Sequential replacements in a minibinder against a nuclear transport factor 2 family protein

The target was a nuclear transport factor 2 family protein from Pseudomonadota, and the binder was a minibinder of 83 residues.

Target sequence: MGDDIQMIVQGEKDIAAAHLSLDLDVLNRLYHPDFIIAQPDGTFENKTDVLASYGSGERHWTLAEVDQLTVKVSGDSGVAFGRWRAIGINKELHFNYAAKFCSVWVKTNHGWQNFAYQSCEIPFE

Starting design, the first template: MGFLDKEDREKHRKFGEKAVRLIKEGRLEEFRKLVEEYAKEPGSKKKALLLILHELYQEAKKDENFDPEKALKVVEKVIKELQ

The two are predicted to dock like this:
């Protein structure tokens, strides 16, 4: 259904916007309980790790955007490819990061949820 | 996406694991003190709640005799009392 694609597109945008607002309720709703991410440093993190990275008071973003989204859905599974760009401060250190990503979404009784994520770093533009 | 350095990751994982263990063992005063120490900073009460909820979910998957709804009531009471 075309609504499923739009829900995933909106989910990606809502996750990005929640970085700016540090809205843990949005992030908790959109991340699947069994979520896994392969981080750029080579580690796997789960939903607990991801939620713990927000709302610390020591990390905040001034840019958090997704664009160039391509979403495909097959049944209750979806994938999104896109570009992530972020600028912020973590423990007084400025950072920026840009990447092309693939994220996996699954449709559950609670709606579409982000199930897995990995990215490849690209030059920040 | 956010990510954690190794020290922060170990800290939050250990908090969640200990919290669930204390709840299961009925050691509620120790649980309260653990949450109180973790949630000293503004905004950290919501984070503590969500981390504990995730760990309760994981425990319920592993232990069919574990009642996550009863445990949740304890967590909510403790979090409210820390205000």

Nothing described here was tested at the bench; the structures and all effects on binding are a model's predictions.

1. The first mutant carried M1F/R9I/K46P. In the template, Met1, in the N-terminal loop, packed against target Tyr31, Ile37 and Tyr117. Arg9, in helix 1, lay along Thr43, Glu45 and Asp49 of the target and formed a salt bridge with Glu45, while Lys46, in helix 3, packed on Leu24 and paired with Asp25. The mutant scored below the template, which was kept. The model gave no dependable placement for any of the three new side chains. A likely reason is lost charge pairing, since neither isoleucine nor proline can answer the target's Glu45 or Asp25, but the three replacements were not separated.

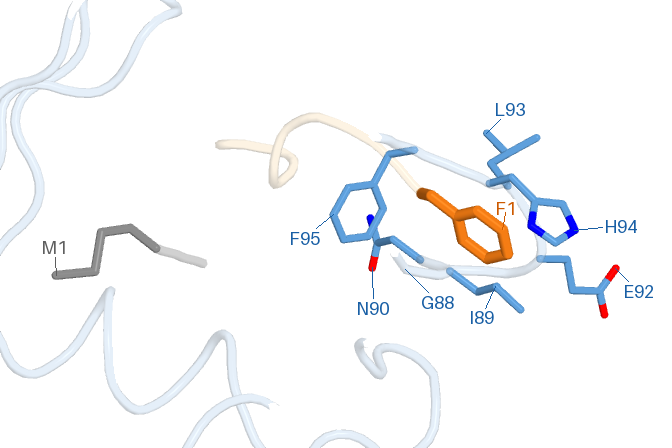
Close-up of M1F, laid onto the template's pose, with the old side chain in gray, the new one in orange and target residues Gly88, Ile89, Asn90, Glu92, Leu93, His94 and Phe95 in blue. These views use one predicted model apiece and draw its polar contacts as dashes; the text goes by what most predictions agree on, which may be fewer bonds.

2. The second mutant carried G16L alone. Gly16 sits in helix 1 and made no steady contact with the target. Predicted affinity was far lower, and the template stayed as it was. The complex was no longer placed with confidence, so there were no new contacts to read. The old contacts do not explain so large a drop; the added bulk of leucine may have been poorly tolerated.

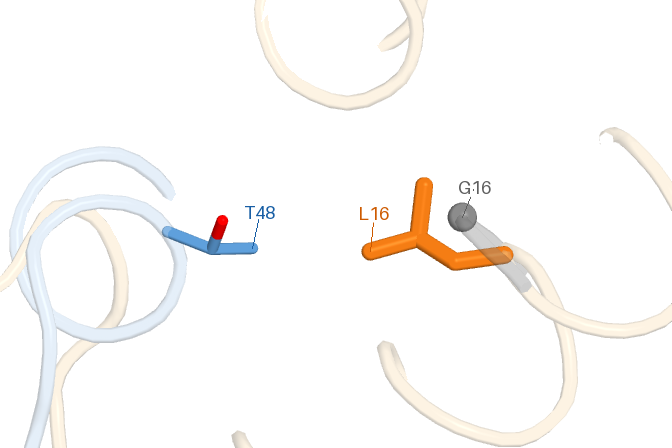
Close-up of G16L, laid onto the template's pose, with target Thr48.

3. The next replacement was E55Q, in helix 3, where Glu55 made only slight contact with target Thr48. Computed binding went up, and Gln55 was carried forward in the template. The new side chain had no steady contact of its own, while the binder's Tyr57 now also packed on target Asp34. Removing a negative charge may have helped against a surface that presents several acids, though the contacts do not show this directly.

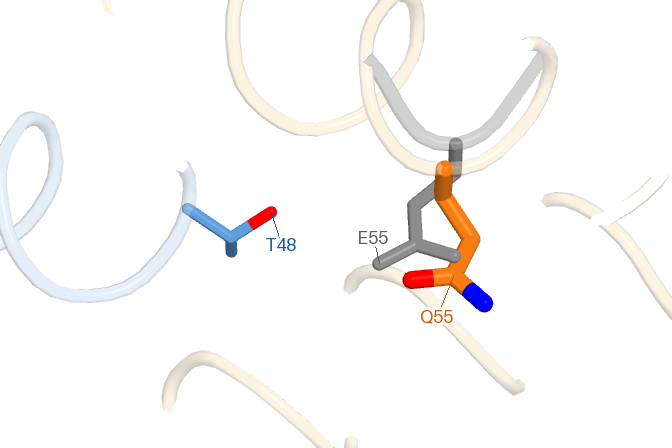
Close-up of E55Q, with target Thr48.

4. R13K/L50G/L51I followed. Arg13, in helix 1, held a salt bridge with target Asp49. In helix 3, Leu50 packed on Leu24 and Asn28 of the target, and Leu51 on Thr48 and Ala52. This mutant scored far below the template, which was retained. No reliable pose emerged. Glycine at position 50 removes a whole hydrophobic side chain, which plausibly contributed, but the share of each replacement is unknown.

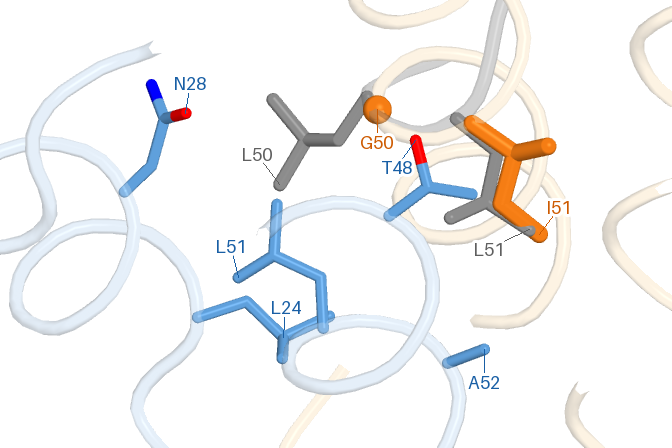
Close-up of L50G and L51I, laid onto the template's pose, with target Leu24, Asn28, Thr48, Leu51 and Ala52.

5. In the D5Q/R9D mutant, both positions had carried charge pairs: Asp5, in the N-terminal loop, with target Lys91, and Arg9 with target Glu45, beside Thr43 and Asp49. Computed binding went down by a large margin, and the template was unchanged. The model could not place the complex with confidence. Aspartate at position 9 would set like charges against each other near Glu45, a probable cause, although the loss of Asp5 came at the same time.

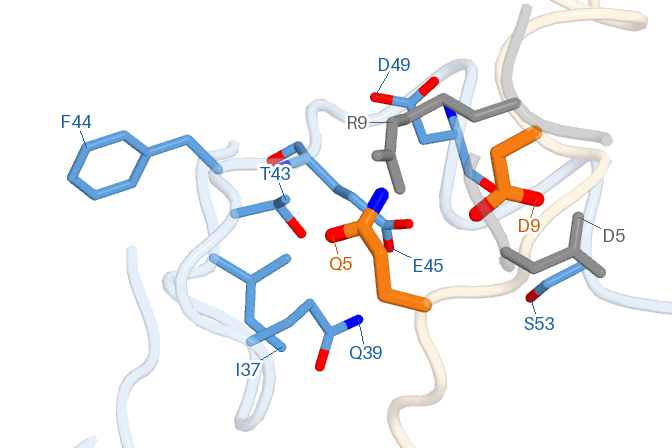
Close-up of D5Q and R9D, laid onto the template's pose, with target Ile37, Gln39, Thr43, Phe44, Glu45, Asp49 and Ser53.

6. The sixth mutant combined G2S/G43Q/L51I. Gly2, in the N-terminal loop, made backbone hydrogen bonds to target Gln39 and Tyr54; Gly43, in helix 3, touched nothing steadily; Leu51 packed on Thr48 and Ala52. The mutant scored below the template, and none of its replacements was kept. Ser2 retained the backbone bond to Gln39, packed on that residue and hydrogen-bonded to Glu45. Gln43 only grazed Gly55, and Ile51 kept Thr48 but not Ala52. Elsewhere, Met1 gained Phe95 and Tyr97, whereas hydrogen bonds from Phe3, Lys47 and Tyr57 to the target disappeared. These mixed changes do not single out a cause.

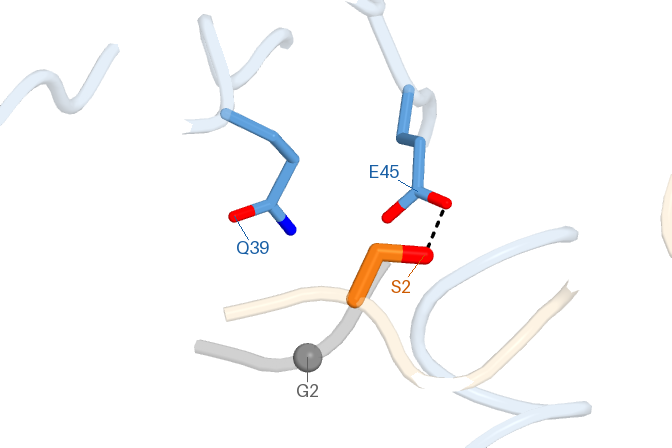
Close-up of G2S, with the old binder laid onto the new pose and target Gln39 and Glu45 shown.

7. G2S/L51I returned, this time with H54N. Gly2 and Leu51 had the contacts just described, and His54, in helix 3, packed on target Lys47. Predicted affinity was higher than the template's, and all three replacements were carried forward. Ser2 packed on Gln39 and hydrogen-bonded to Glu45, Ile51 held both Thr48 and Ala52, and Asn54 stayed against Lys47. The hydrogen bonds missing from the previous mutant were missing here too, so their loss cannot account for that result. Wider packing by Phe3, on target Asn90 and Phe95, may have helped; whether leaving out Gln43 or adding Asn54 mattered more is unresolved.

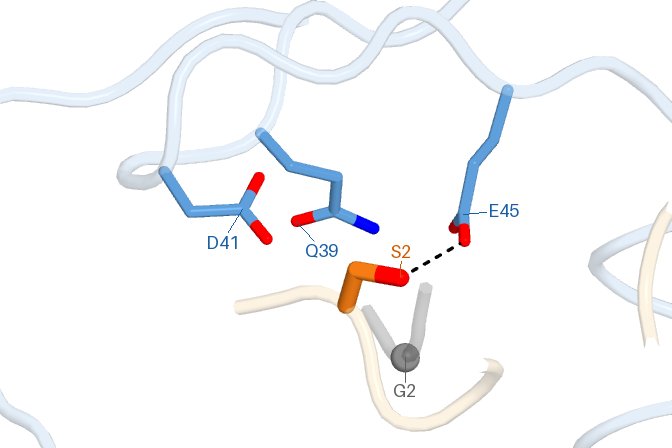
Close-up of G2S, with the old binder laid onto the new pose and target Gln39, Asp41 and Glu45 shown.

8. R13L was tried alone, replacing the helix 1 arginine that paired with target Asp49. The mutant fell far below the template in score, and Arg13 was retained. The predicted complex lost its dependable pose. Leucine has no charge to offer Asp49, which is the likely reason, and here no other replacement clouds the result.

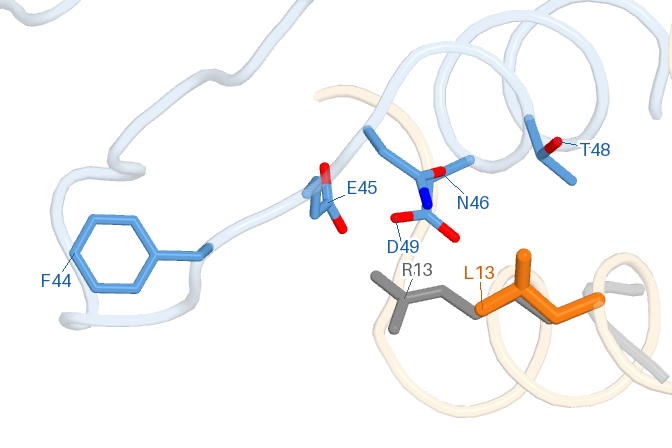
Close-up of R13L, laid onto the template's pose, with target Phe44, Glu45, Asn46, Thr48 and Asp49.

9. F3Y/I51H altered two largely nonpolar contacts. Phe3, in the N-terminal loop, packed on target Arg59, Asn90 and Phe95, and Ile51 on Thr48 and Ala52. Computed binding dropped sharply, so the template did not change. Neither new side chain was placed reliably. Both replacements bring polar groups to positions where hydrophobic side chains had packed, which may be the problem, but the mutant does not say which one did the harm.

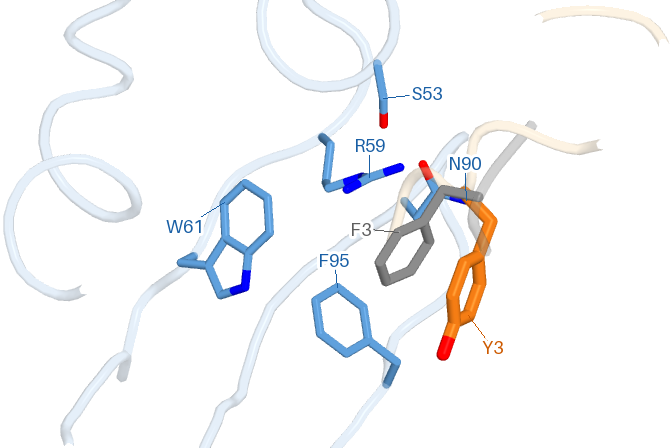
Close-up of F3Y, laid onto the template's pose, with target Ser53, Arg59, Trp61, Asn90 and Phe95.

10. K46L was a single replacement in helix 3, where Lys46 packed on target Leu24 and Asp25 and formed a salt bridge with Asp25. Predicted affinity was far lower than the template's, and Lys46 stayed. The binder was modelled in a different pose, with Leu46 against target Val104. Leucine cannot pair with Asp25, and losing that charge probably weakened the original arrangement.

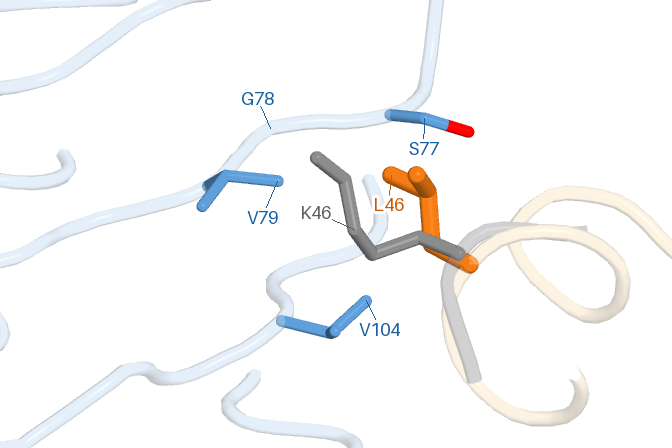
Close-up of K46L, with the old binder laid onto the new pose and target Ser77, Gly78, Val79 and Val104 shown.

11. L4Q/R9Q/Y57F touched three contact positions. Leu4, in the N-terminal loop, packed on target Asp49 and Ser53; Arg9 paired with Glu45 and lay along Thr43 and Asp49; Tyr57, in helix 3, packed on Pro33. The mutant scored far below the template, which was kept. No trustworthy pose was found. Glutamine at position 9 is uncharged and cannot keep the salt bridge to Glu45, a plausible part of the loss, though the three effects remain entangled.

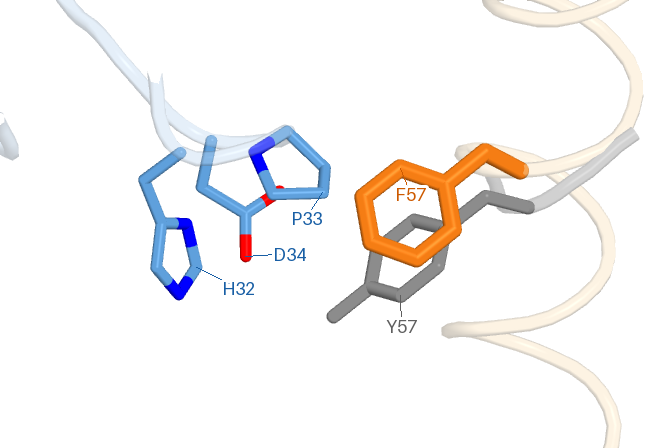
Close-up of Y57F, laid onto the template's pose, with target His32, Pro33 and Asp34.

12. F3K/I51T revisited the Phe3 contacts with target Arg59, Asn90 and Phe95 and the Ile51 contacts with Thr48 and Ala52. Again the template was retained, because computed binding went down by a wide margin. The model settled on no convincing placement. Lysine at position 3 would bring a positive charge towards target Arg59, which probably counted against it, but threonine at position 51 may also have contributed.

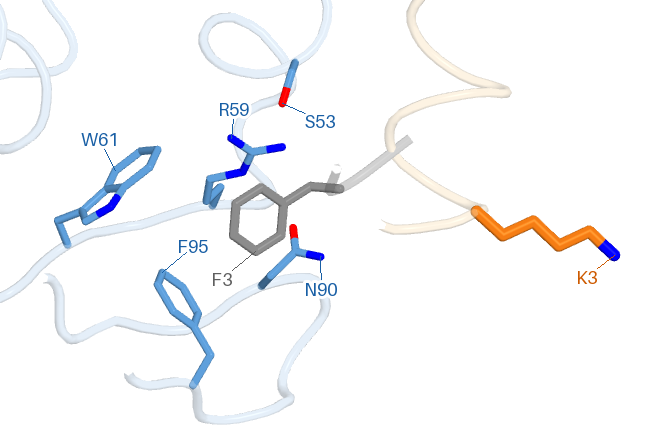
Close-up of F3K, laid onto the template's pose, with target Ser53, Arg59, Trp61, Asn90 and Phe95.

13. D8E/K45M paired a contact position with a silent one. Asp8, in helix 1, formed a salt bridge with target Lys91, while Lys45, in helix 3, had no steady contact. The mutant scored above the template, and both replacements were carried forward. Glu8 kept the salt bridge, though it also came near the like charge of target Glu58. Met45 remained without contact, and Ser2 gained a backbone hydrogen bond to Gln39. Retaining the acid opposite Lys91 fits the result, but the contribution of Met45 cannot be judged.

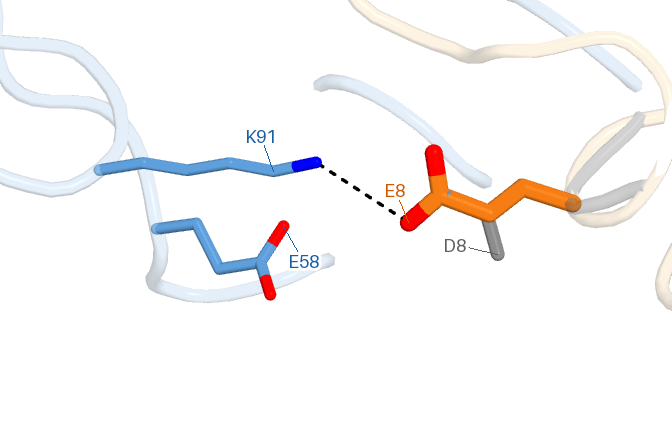
Close-up of D8E, with target Glu58 and Lys91.

14. E41S/K47A/V74I came next. Glu41, in a loop, and Val74, in helix 4, made no steady contact, whereas Lys47, in helix 3, packed on target Ala52 and Gly55. Predicted affinity was higher, and all three replacements entered the template. Ala47 lightly touched Leu24, Leu51, Ala52 and Gly55, Ser41 grazed Gly55, and Ile74 touched nothing. Ser2 exchanged Gln39 for Asp41, with hydrogen bonds from both backbone and side chain, and packed on Thr43. A small alanine seems suited to the nonpolar surroundings of position 47, though its effect was not isolated.

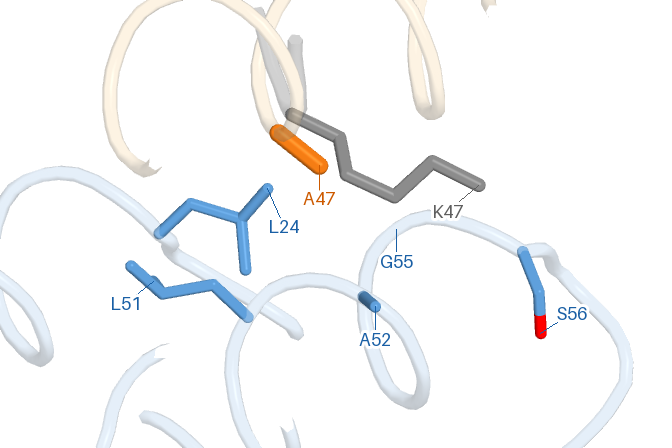
Close-up of K47A, with target Leu24, Leu51, Ala52, Gly55 and Ser56.

15. L4A/L50F/Y57W changed three packing residues. Leu4 packed on target Asp49 and Ser53 and made a backbone hydrogen bond to Glu45; Leu50 packed on Leu24, Asn28 and Leu51; Tyr57 packed on Pro33. The mutant's score was far below the template's, and nothing was carried over. Phe50 kept its neighbours and added Asp25, and Trp57 added Asp34, but Ala4 retained only a faint contact with Glu45. Ser2 also lost its bonds to Asp41. The shorter side chain at position 4 may have cost more than the larger aromatics returned.

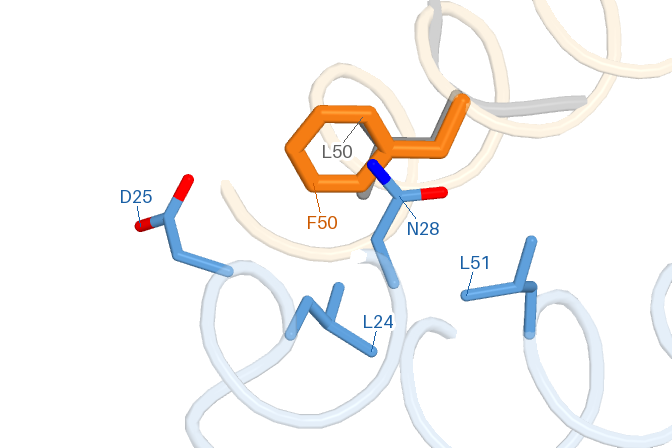
Close-up of L50F, with target Leu24, Asp25, Asn28 and Leu51.

16. A47Y/K61H altered two helix 3 positions. Ala47 lay lightly against target Leu24, Leu51, Ala52 and Gly55, and Lys61 formed a salt bridge with Asp34. Computed binding was much lower, and the template stood. No confident arrangement was returned. Tyrosine is far bulkier than alanine and may not fit at position 47, but histidine, usually uncharged at neutral pH, may also have weakened the pairing with Asp34.

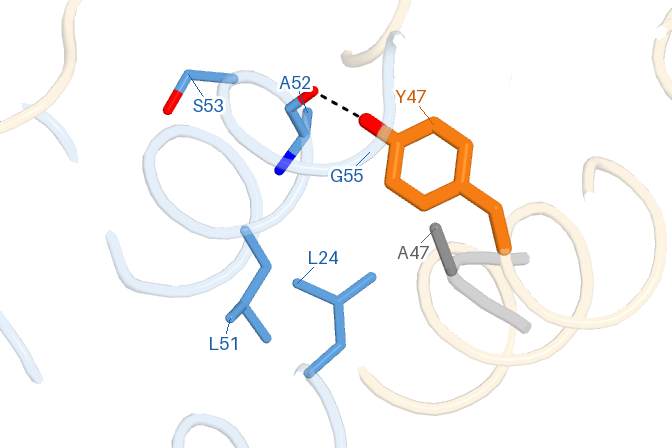
Close-up of A47Y, with target Leu24, Leu51, Ala52, Ser53 and Gly55.

The best design overall was the E41S/K47A/V74I mutant, which also carried G2S, D8E, K45M, L51I, H54N and E55Q. Its predicted affinity was far higher than that of the starting design.

Final design: MSFLDKEEREKHRKFGEKAVRLIKEGRLEEFRKLVEEYAKSPGSMKAALLIILNQLYQEAKKDENFDPEKALKIVEKVIKELQ

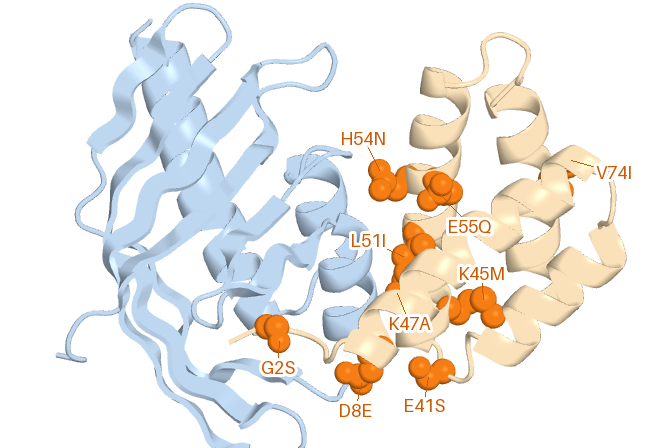
The whole final complex, with the target in pale blue, the binder in pale orange and the side chains that differ from the start as orange spheres.

The predictions favor a binder that meets this target's acids with positive charge. Arg13 opposite Asp49 and Lys46 opposite Asp25 have the clearest support, because single replacements by leucine were each heavily penalized. Arg9 opposite Glu45 is supported by three losing mutants, and Lys61 opposite Asp34 by one, all with other changes present. At position 8 an acid suits target Lys91, and glutamate served at least as well as aspartate in combination.

Between these charges, the target appears to want hydrophobic packing: phenylalanine at position 3, leucine at 4 and 50, leucine or isoleucine at 51, and tyrosine at 57. Polar or shortened side chains at 3, 4 and 51, and glycine at 50, appeared only in losing mutants, as did other aromatics at 50 and 57, always alongside other replacements. Serine is acceptable at position 2, where it can hydrogen-bond, and a small residue is favored at 47. Bulk at position 16 is best avoided, even though the contacts do not say why.